How does a small protein hold on to a surface that is part greasy and part charged? Our site, on a deacetylase PdaC domain-containing protein from Flammeovirgaceae, spans helix and strand, with aromatic and aliphatic side chains lying among lysines, glutamines and hydroxyl groups. Covering nonpolar surface is usually rewarding, but a polar group stripped of its water needs a new partner.

Here is the target: MKLFSLLYFVVVLFNPFSGSSPTLPENNISIIKRGFNKNYPQLSYQLNISYPEILDENHEKHYELNLAVQKIMSAAITDFQGKLQKKGNASNFGYSYLNLDYNICRQYHGVLSVKFEKRTFYSGSGLKNPIDLSKTINYDVSRNRFIYIGDLFKPEVDYSKDLINYINSKYGCKFESPAVLNNFCIESTDLVIIIDDSEKNQNNKNVCENEIRIPWIDIEDILDEDNVGYKFLKGIKK

And here is the starting design, a helical minibinder of 77 residues: MTQEQQAQLYAQLLIKFMETDESADEVITEVLEENGYSDEFVEAVLEELEKRGFDEDNEFETADKLAKIVDELLKKQ

Modelled complex:
């Protein structure tokens, strides 16, 4: 980002197009991979955390996004510690662990979409280990607002019914609750609904993929053109 | 503080204690200053933590105590 900022400064100083100003400034963010490892040998567990530190155009910490990341990390750590205490695991069964990592689903045209992947292992617990759960952050950088699933769709459309029907029909899933739609990634060509293990184990009747890919082109008629939705279509049609 | 604000402060303290090798005083000062608290208030928090004591090796307990101290001192103002 500093090199981009330096190049922009040089271009601005010698810009032959000084009489023509852009009307739509791009909001750039940068992401630095940060992390830490903590080992608690007396308690026989460890934490392995990787997370995105998000910087704004001025190379300062983005307040809202970094708070959301901190909330995800704190919840993962405290939930893990709480379950260790509740299970009463003995240290002589080996180490328990929490691994938290992330992937960038999209960082383009003022949209940031990030998937956090939490993997926990509870040694000596009798649980089906490892346990995988995902959380997501979706953010409209240019408007400085979080993106929720309903924000993608026209307000007059019952998007949850349409999406659940699509998922069940195309993937053979048997979802009835719209709550399954709350955990999603925004990718270049697809809306990706993320199904964690708790959703799949609810009744053994939902033999379904962990990630459901819904191409934007398949749902473009219900996307809200006047909000976030049209930003995803630009890349598809070219 | 609201419950959400107290939880946010706890998370900030917990992550900072785990991530850095800085002393407890440095961590507490940095986090509280980032949240806009005055130097006088920071000193009051540090004094109260010293009175109650804390385990430097227990980030969970220390962060919890600090969040509670901040909430209590704000209510006395």
């Amino acid at each position: 980002m500093k090199l981009f900022s330096l190049l922009y400064f040089v271009v601005v100083l010698f810009n032959p197009f000084s009489g023509s100003s852009p009307t739509l400034p791009e909001n750039n963010i940068s992401i630095i991979k940060r992390g830490f490892n903590k080992n608690y040998p007396q308690l026989s567990y460890q934490l392995n955390i990787s997370y995105p530190e998000i910087l704004d155009e001025n190379h300062e910490k983005h307040y809202e996004l970094n708070l959301a990341v901190q909330k995800i990390m704190s919840a993962a750590i405290t939930d893990f510690q709480g379950k260790l205490q509740k299970k009463g695991n003995a240290s002589n069964f080996g180490y328990s662990y929490l691994n938290l990592d992330y992937n960038i689903c999209r960082q383009y045209h003022g949209v940031l979409s990030v998937k956090f992947e939490k993997r926990t292992f509870y040694s000596g617990s009798g649980l089906k280990n490892p346990i995988d759960l995902s959380k997501t952050i979706n953010y409209d950088v240019s408007r400085n607002r979080f993106i929720y699933i309903g924000d993608l769709f026209k307000p007059e459309v019952d998007y949850s019914k349409d999406l659940i029907n699509y998922i069940n029909s195309k993937y053979g899933c048997k979802f009835e609750s719209p709550a399954v739609l709350n955990n999603f990634c925004i990718e270049s060509t697809d809306l990706v609904i993320i199904i964690d293990d708790s959703e799949k184990n609810q009744n053994n009747k939902n033999v379904c993929e962990n990630e459901i890919r819904i191409p934007w082109i398949d749902i473009e008629d219900i996307l809200d053109e006047d909000n976030v939705g049209y930003k995803f279509l630009k890349g598809i049609k070219k | 503080m609201t419950q959400e604000q107290q939880a946010q402060l706890y998370a900030q303290l917990l992550i900072k204690f785990m991530e850095t090798d800085e002393s407890a005083d440095e961590v507490i000062t940095e986090v509280l200053e980032e949240n806009g608290y005055s130097d006088e208030f920071v000193e009051a928090v540090l004094e109260e933590l010293e009175k109650r004591g804390f385990d430097e090796d227990n980030e969970f307990e220390t962060a919890d105590k600090l969040a509670k101290i901040v909430d209590e001192l704000l209510k006395k103002q």

Every structure and outcome here comes from computation, and none from measurement. Each trial makes substitutions in the best design so far, which we call the template.

At the start, binder helix 1 meets the target through E4, Q8, Y10, I15, M18 and E19, while helix 4 contributes E59 and F60.

## Trial 1: Position 10

We make the substitution Y10->H, and the predicted outcome is a decline in binding. The tyrosine rests against target T78, whereas histidine finds no lasting partner. Binder M18 also loses touch with target K38. The smaller, more polar ring probably covers the threonine less well.

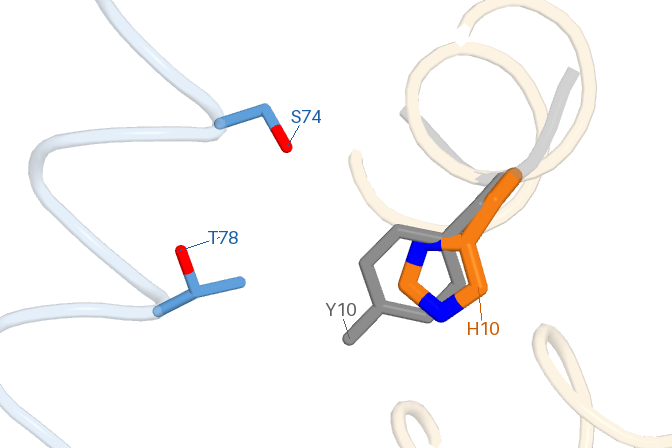
Y10->H near target S74 and T78, with the old side chain in gray, the new one in orange and target residues in blue. Here and below, any dashes link polar atoms that lie close in one sampled model; the discussion ignores those that don't recur across predictions.

## Trial 2: Position 59

Given E59->R, predicted binding drops sharply. The glutamate forms a salt bridge with target K38 and a hydrogen bond with target Y40. The arginine variant cannot be placed reliably, so we have no new contacts to read, but a positive charge facing a lysine is a plausible cause.

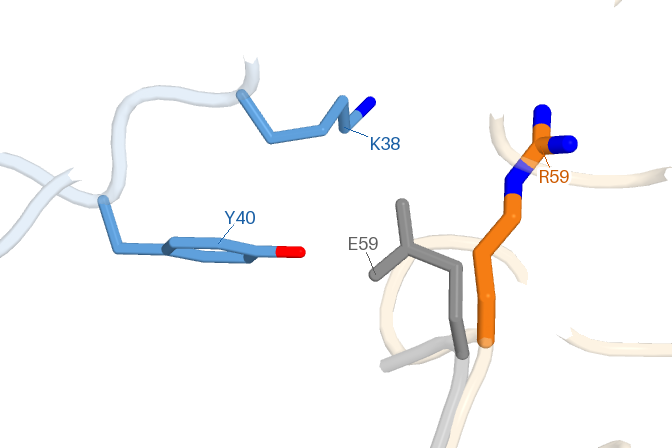
E59->R laid onto the template's pose, with target K38 and Y40.

## Trial 3: Position 10

For Y10->A, the computed call is worse. The contact with target T78 disappears, alanine makes no steady replacement, and the binder shifts. Taken with histidine, this suggests that the position needs tyrosine's reach.

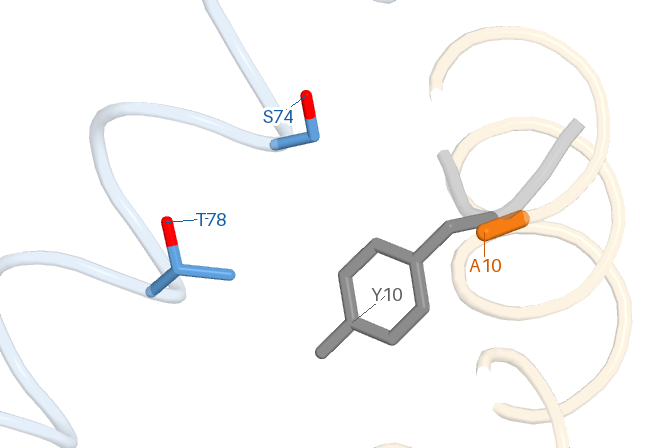
Y10->A beside target S74 and T78.

## Trial 4: Positions 15, 18 and 51

So, I15->V + M18->I + K51->E versus the template: they are predicted to bind about the same. Binder position 15 keeps target M73 and trades F36 for S74. Position 18 keeps target F36 and I77, loses L47, and now meets K38 through a backbone hydrogen bond. Position 51 has no steady partner in either form.

As the binder shifts, its Q12 reaches target L67, and its D21 replaces E59 in pairing with target K38. However, binder Y10 leaves target T78, and binder K16 approaches the like charge of target K61. Gains and losses may cancel, and we keep none of these substitutions.

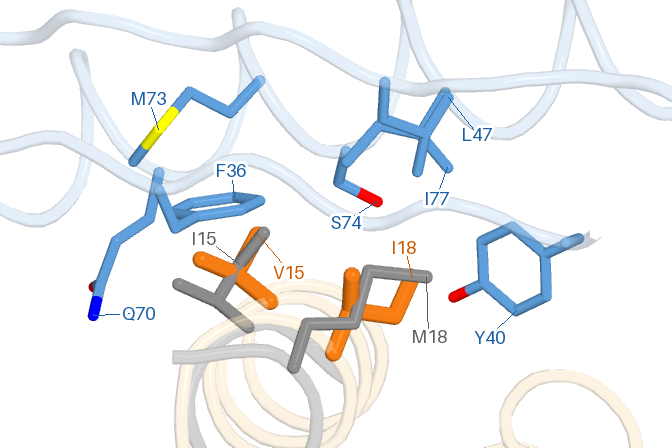
I15->V + M18->I among target F36, Y40, L47, Q70, M73, S74 and I77.

## Trial 5: Position 19

Looking at E19->N, the predicted verdict is strongly unfavorable. The glutamate pairs with target R34, lies against F36 and Y51, and hydrogen-bonds to that tyrosine. With asparagine, no dependable arrangement emerges. Losing the charge may matter, and so may putting a short polar amide beside aromatic rings.

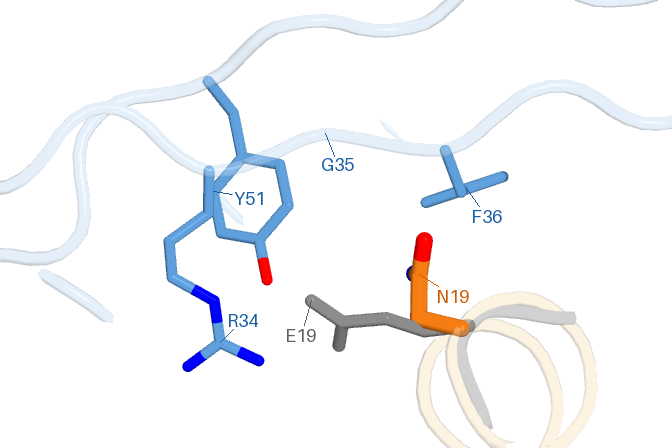
E19->N overlaid on the template's pose, with target R34, F36 and Y51.

## Trial 6: Position 14

We substitute L14->A, and the outcome is a large decline in predicted binding. The leucine only grazes target S74, I77 and T78, yet with alanine the binder's placement becomes uncertain. Such light contacts hardly explain the loss; perhaps leucine fills space or supports the binder's own fold.

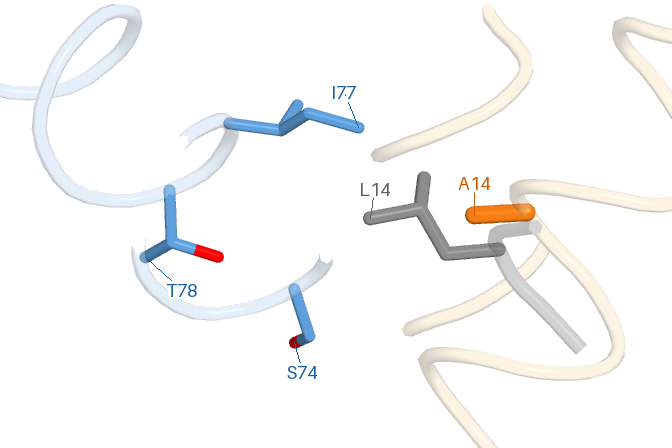
L14->A facing target S74, I77 and T78.

## Trial 7: Position 11

With A11->L, modelled binding falls steeply. Alanine just brushes target Q70 and S74, and the leucine variant has no well-defined bound position. A likely reading is that the binder helix passes too close to the target here to admit a bulky side chain.

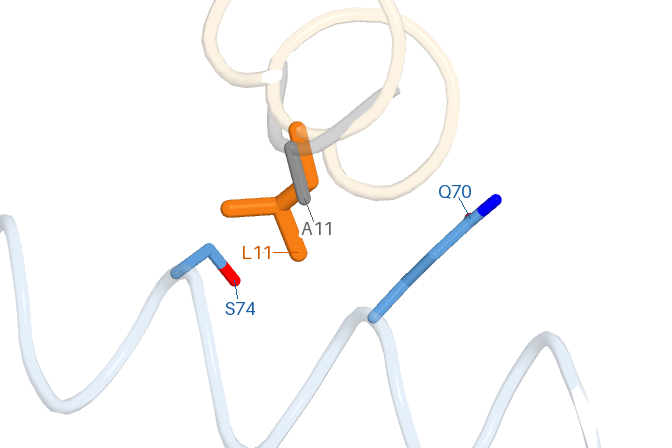
A11->L next to target Q70 and S74.

## Trial 8: Position 19

For E19->K, the predicted call is worse. Lysine keeps the contact with target F36 and the hydrogen bond to Y51, but loses the packing against that tyrosine and the salt bridge to target R34. The binder moves: its Y10 switches from packing to hydrogen bonding with target T78, and its M18 leaves target K38. Lysine's long hydrocarbon stem may suit the aromatic surface, which would explain a milder loss than with asparagine.

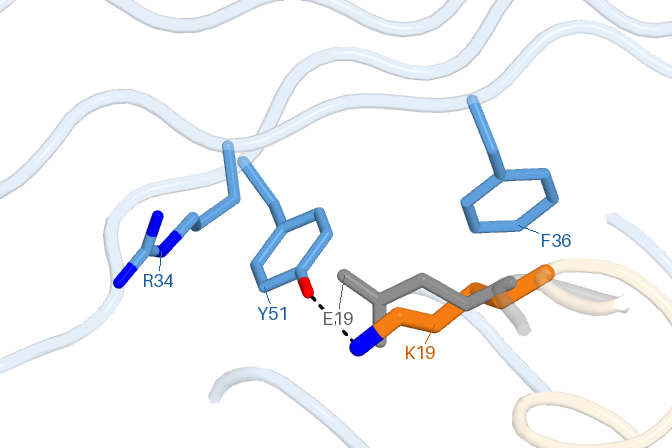
E19->K with target R34, F36 and Y51.

## Trial 9: Position 18

Now M18->K versus the template: the variant is expected to bind far more weakly. Methionine nestles among target F36, K38, L47 and I77, while lysine yields no trustworthy complex. Burying a positive charge in this largely nonpolar patch is presumably expensive.

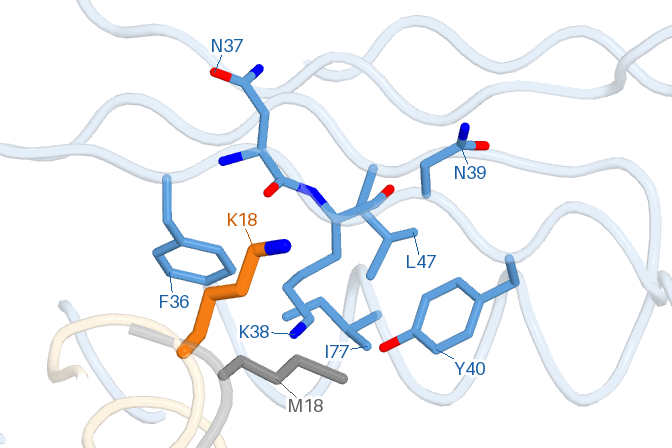
M18->K laid onto the template's pose, with target residues including F36, K38, L47 and I77.

## Trial 10: Position 8

For Q8->L, the computed verdict on binding is unfavorable. Glutamine lies against target L67; leucine leans on target K71 instead, and binder M18 loses target K38. We might expect one leucine to welcome another, but the nearby lysine may make this a better place for a polar side chain.

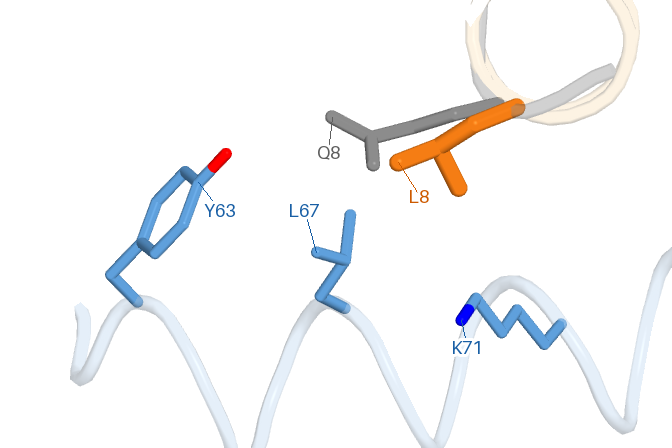
Q8->L near target Y63, L67 and K71.

## Trial 11: Position 59

We introduce E59->I, and the outcome is a decline in modelled binding. Isoleucine loses the salt bridge to target K38 and the hydrogen bond to Y40, which it merely skims. In the shifted complex, binder M18 gains a backbone hydrogen bond to target K38, while binder Y10 loses target T78. Both replacements at position 59 point to the value of the carboxylate.

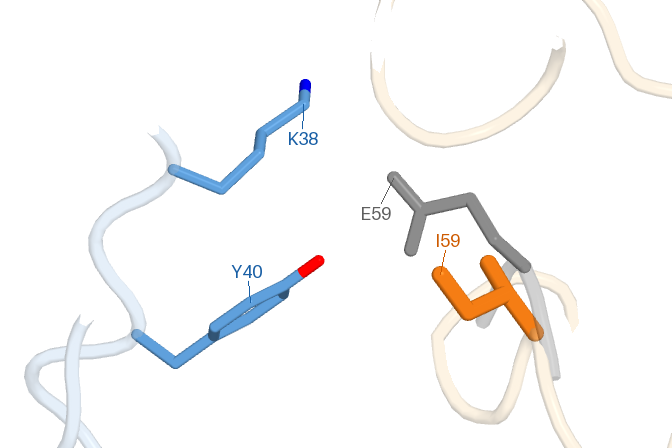
E59->I beside target K38 and Y40.

## Trial 12: Position 4

Given E4->W, predicted binding drops a long way. The glutamate, near the start of helix 1, forms a salt bridge with target K71. With tryptophan, we cannot say where the binder sits. The lost charge, the added bulk or both could be responsible.

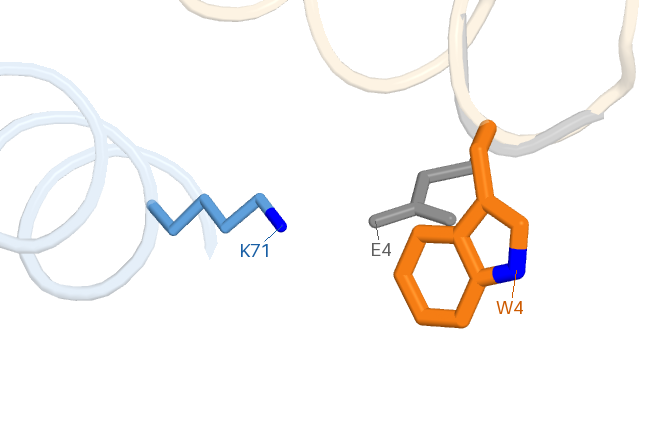
E4->W superimposed on the template's pose, with target K71.

## Trial 13: Position 4

For E4->F, the computed call is much worse. Phenylalanine cannot replace the salt bridge to target K71, and again no reliable complex forms. Since a smaller ring also fares badly, this spot appears to prefer the acid to an aromatic group.

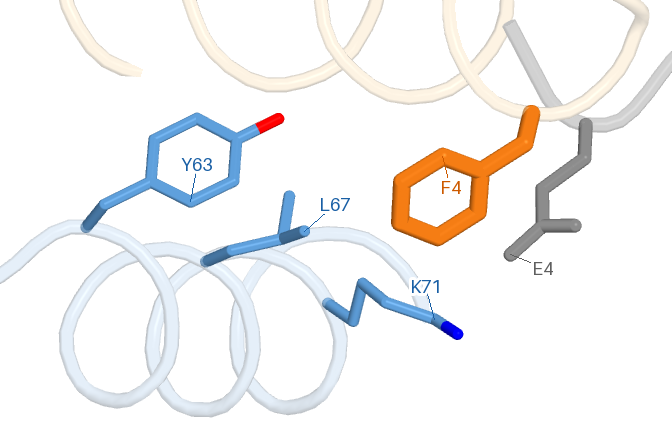
E4->F with target Y63, L67 and K71.

## Trial 14: Position 18

So, M18->D versus the template: the variant is predicted to bind much more weakly. In place of methionine's fit against target F36, K38, L47 and I77, we get an unresolved placement. Either sign of charge does poorly, which suggests that nonpolar character matters more here than a possible pairing with target K38.

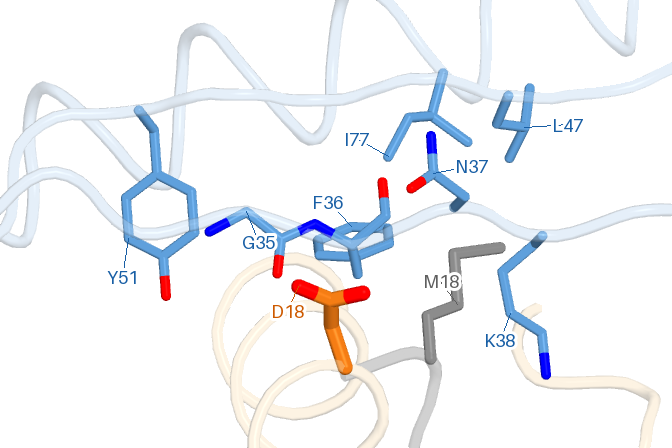
M18->D laid onto the template's pose, with target residues including F36, K38, L47 and I77.

## Trial 15: Position 60

Looking at F60->V, the predicted verdict is strongly favorable. Phenylalanine touches target I77, T78 and Q81, and valine keeps only Q81. But the binder resettles. Its L14 now sits against target S74 and I77, and its Y10 exchanges packing for a hydrogen bond with target T78, although its M18 loses target K38.

The large ring on helix 4 may have been propping helix 1 away from a closer fit. A side chain can make contacts of its own while denying better ones to its neighbors. This variant becomes the template.

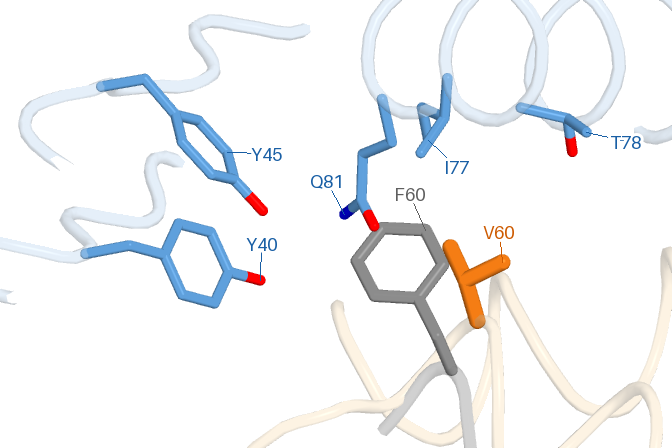
F60->V among target Y40, Y45, I77, T78 and Q81.

## Trial 16: Position 19

We make the substitution E19->A, and the outcome is an improvement in predicted binding. In this template, the glutamate touches target F36 and Y51 and hydrogen-bonds to the latter, but no longer shows its salt bridge to target R34. Alanine keeps just the F36 contact.

The contacts alone do not explain the gain. Perhaps alanine removes an unpaired charge while favoring the helix, which asparagine does poorly. Remember, though, that asparagine and lysine were tried on a different template. We carry E19->A forward.

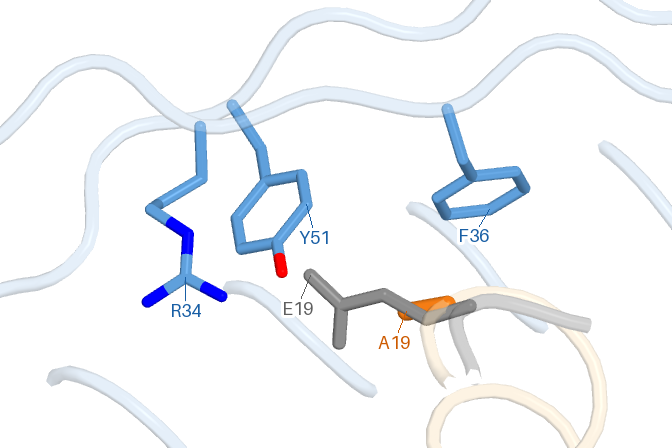
E19->A near target R34, F36 and Y51.

## Trial 17: Positions 8, 18 and 64

Given Q8->D + M18->V + D64->A, predicted binding rises. Binder position 8 stays against target L67 and trades a hydrogen bond to Y63 for a salt bridge to K71. At position 18, valine retains target F36 but gives up L47 and I77. Position 64 has no lasting target contact before or after.

The new salt bridge is an attractive explanation, but the substitutions arrive together, so none can claim the credit. All three enter the template.

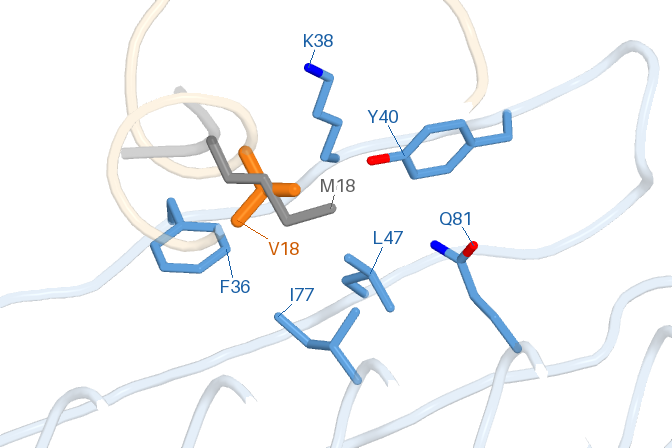
M18->V with target F36, K38, Y40, L47, I77 and Q81.

## Trial 18: Position 60

For V60->E, the predicted call is worse. Valine rests against target Q81, whereas glutamate only brushes T78 and Q81. It probably pays for shedding water without finding a charged partner, and we keep valine.

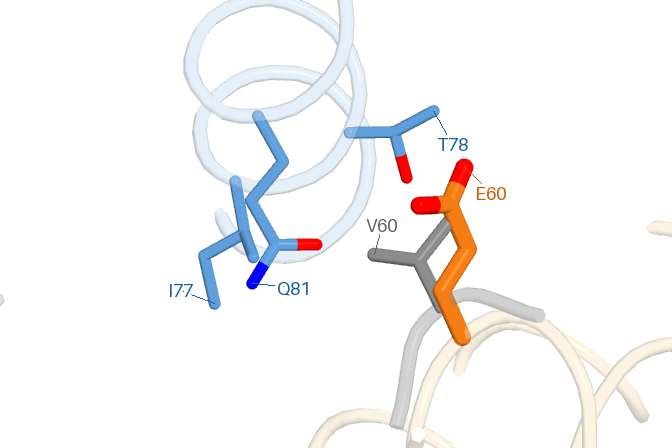
V60->E beside target I77, T78 and Q81.

## What this target asks of a binder

The best design comes from trial 17. It carries Q8->D + M18->V + E19->A + F60->V + D64->A, has a confidently modelled interface, and is predicted to bind far better than the start.

Its sequence is: MTQEQQADLYAQLLIKFVATDESADEVITEVLEENGYSDEFVEAVLEELEKRGFDEDNEVETAAKLAKIVDELLKKQ

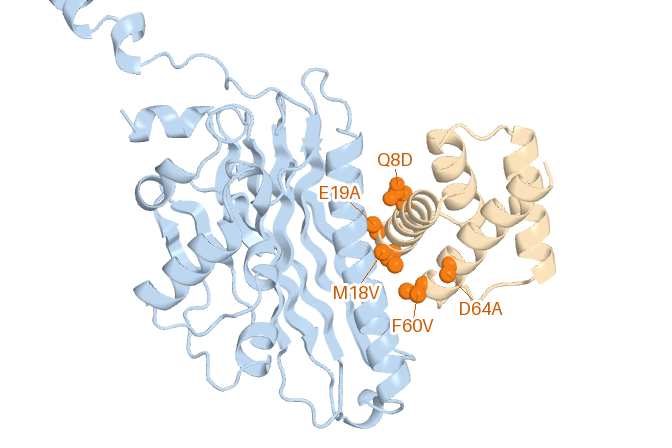
The whole final complex, with the target in pale blue, the binder in pale orange and side chains that differ from the start as orange spheres.

The predictions favor a nonpolar face along binder helix 1. L14 lies against target S74 and I77, I15 against target Q70, M73 and S74, and V18 and A19 against target F36. They favor keeping leucine's bulk at position 14, a small residue at 11 beside target K71, and a nonpolar one at 18. With valine at 60, alanine is preferred to glutamate at 19.

Around that face, they favor matched polar groups. Binder E59 engages target K38 and Y40, and binder Y10 reaches target T78. Binder D8 pairs with target K71 and joins binder Q12 against target L67, though its benefit is not isolated. Binder F17 adds a backbone hydrogen bond to target K38. At position 60, opposite target Q81, compact valine is preferred to either a large ring or an acid.

Finally, the predictions argue against a charge at binder position 18, asparagine or lysine at 19, leucine at 8 or 11, shorter side chains at 10 or 14, and losing the acid at 59. They also disfavor aromatics in place of E4, even though its salt bridge is absent from the final interface. What they reward is a close nonpolar fit, with acids placed to meet the target's lysines.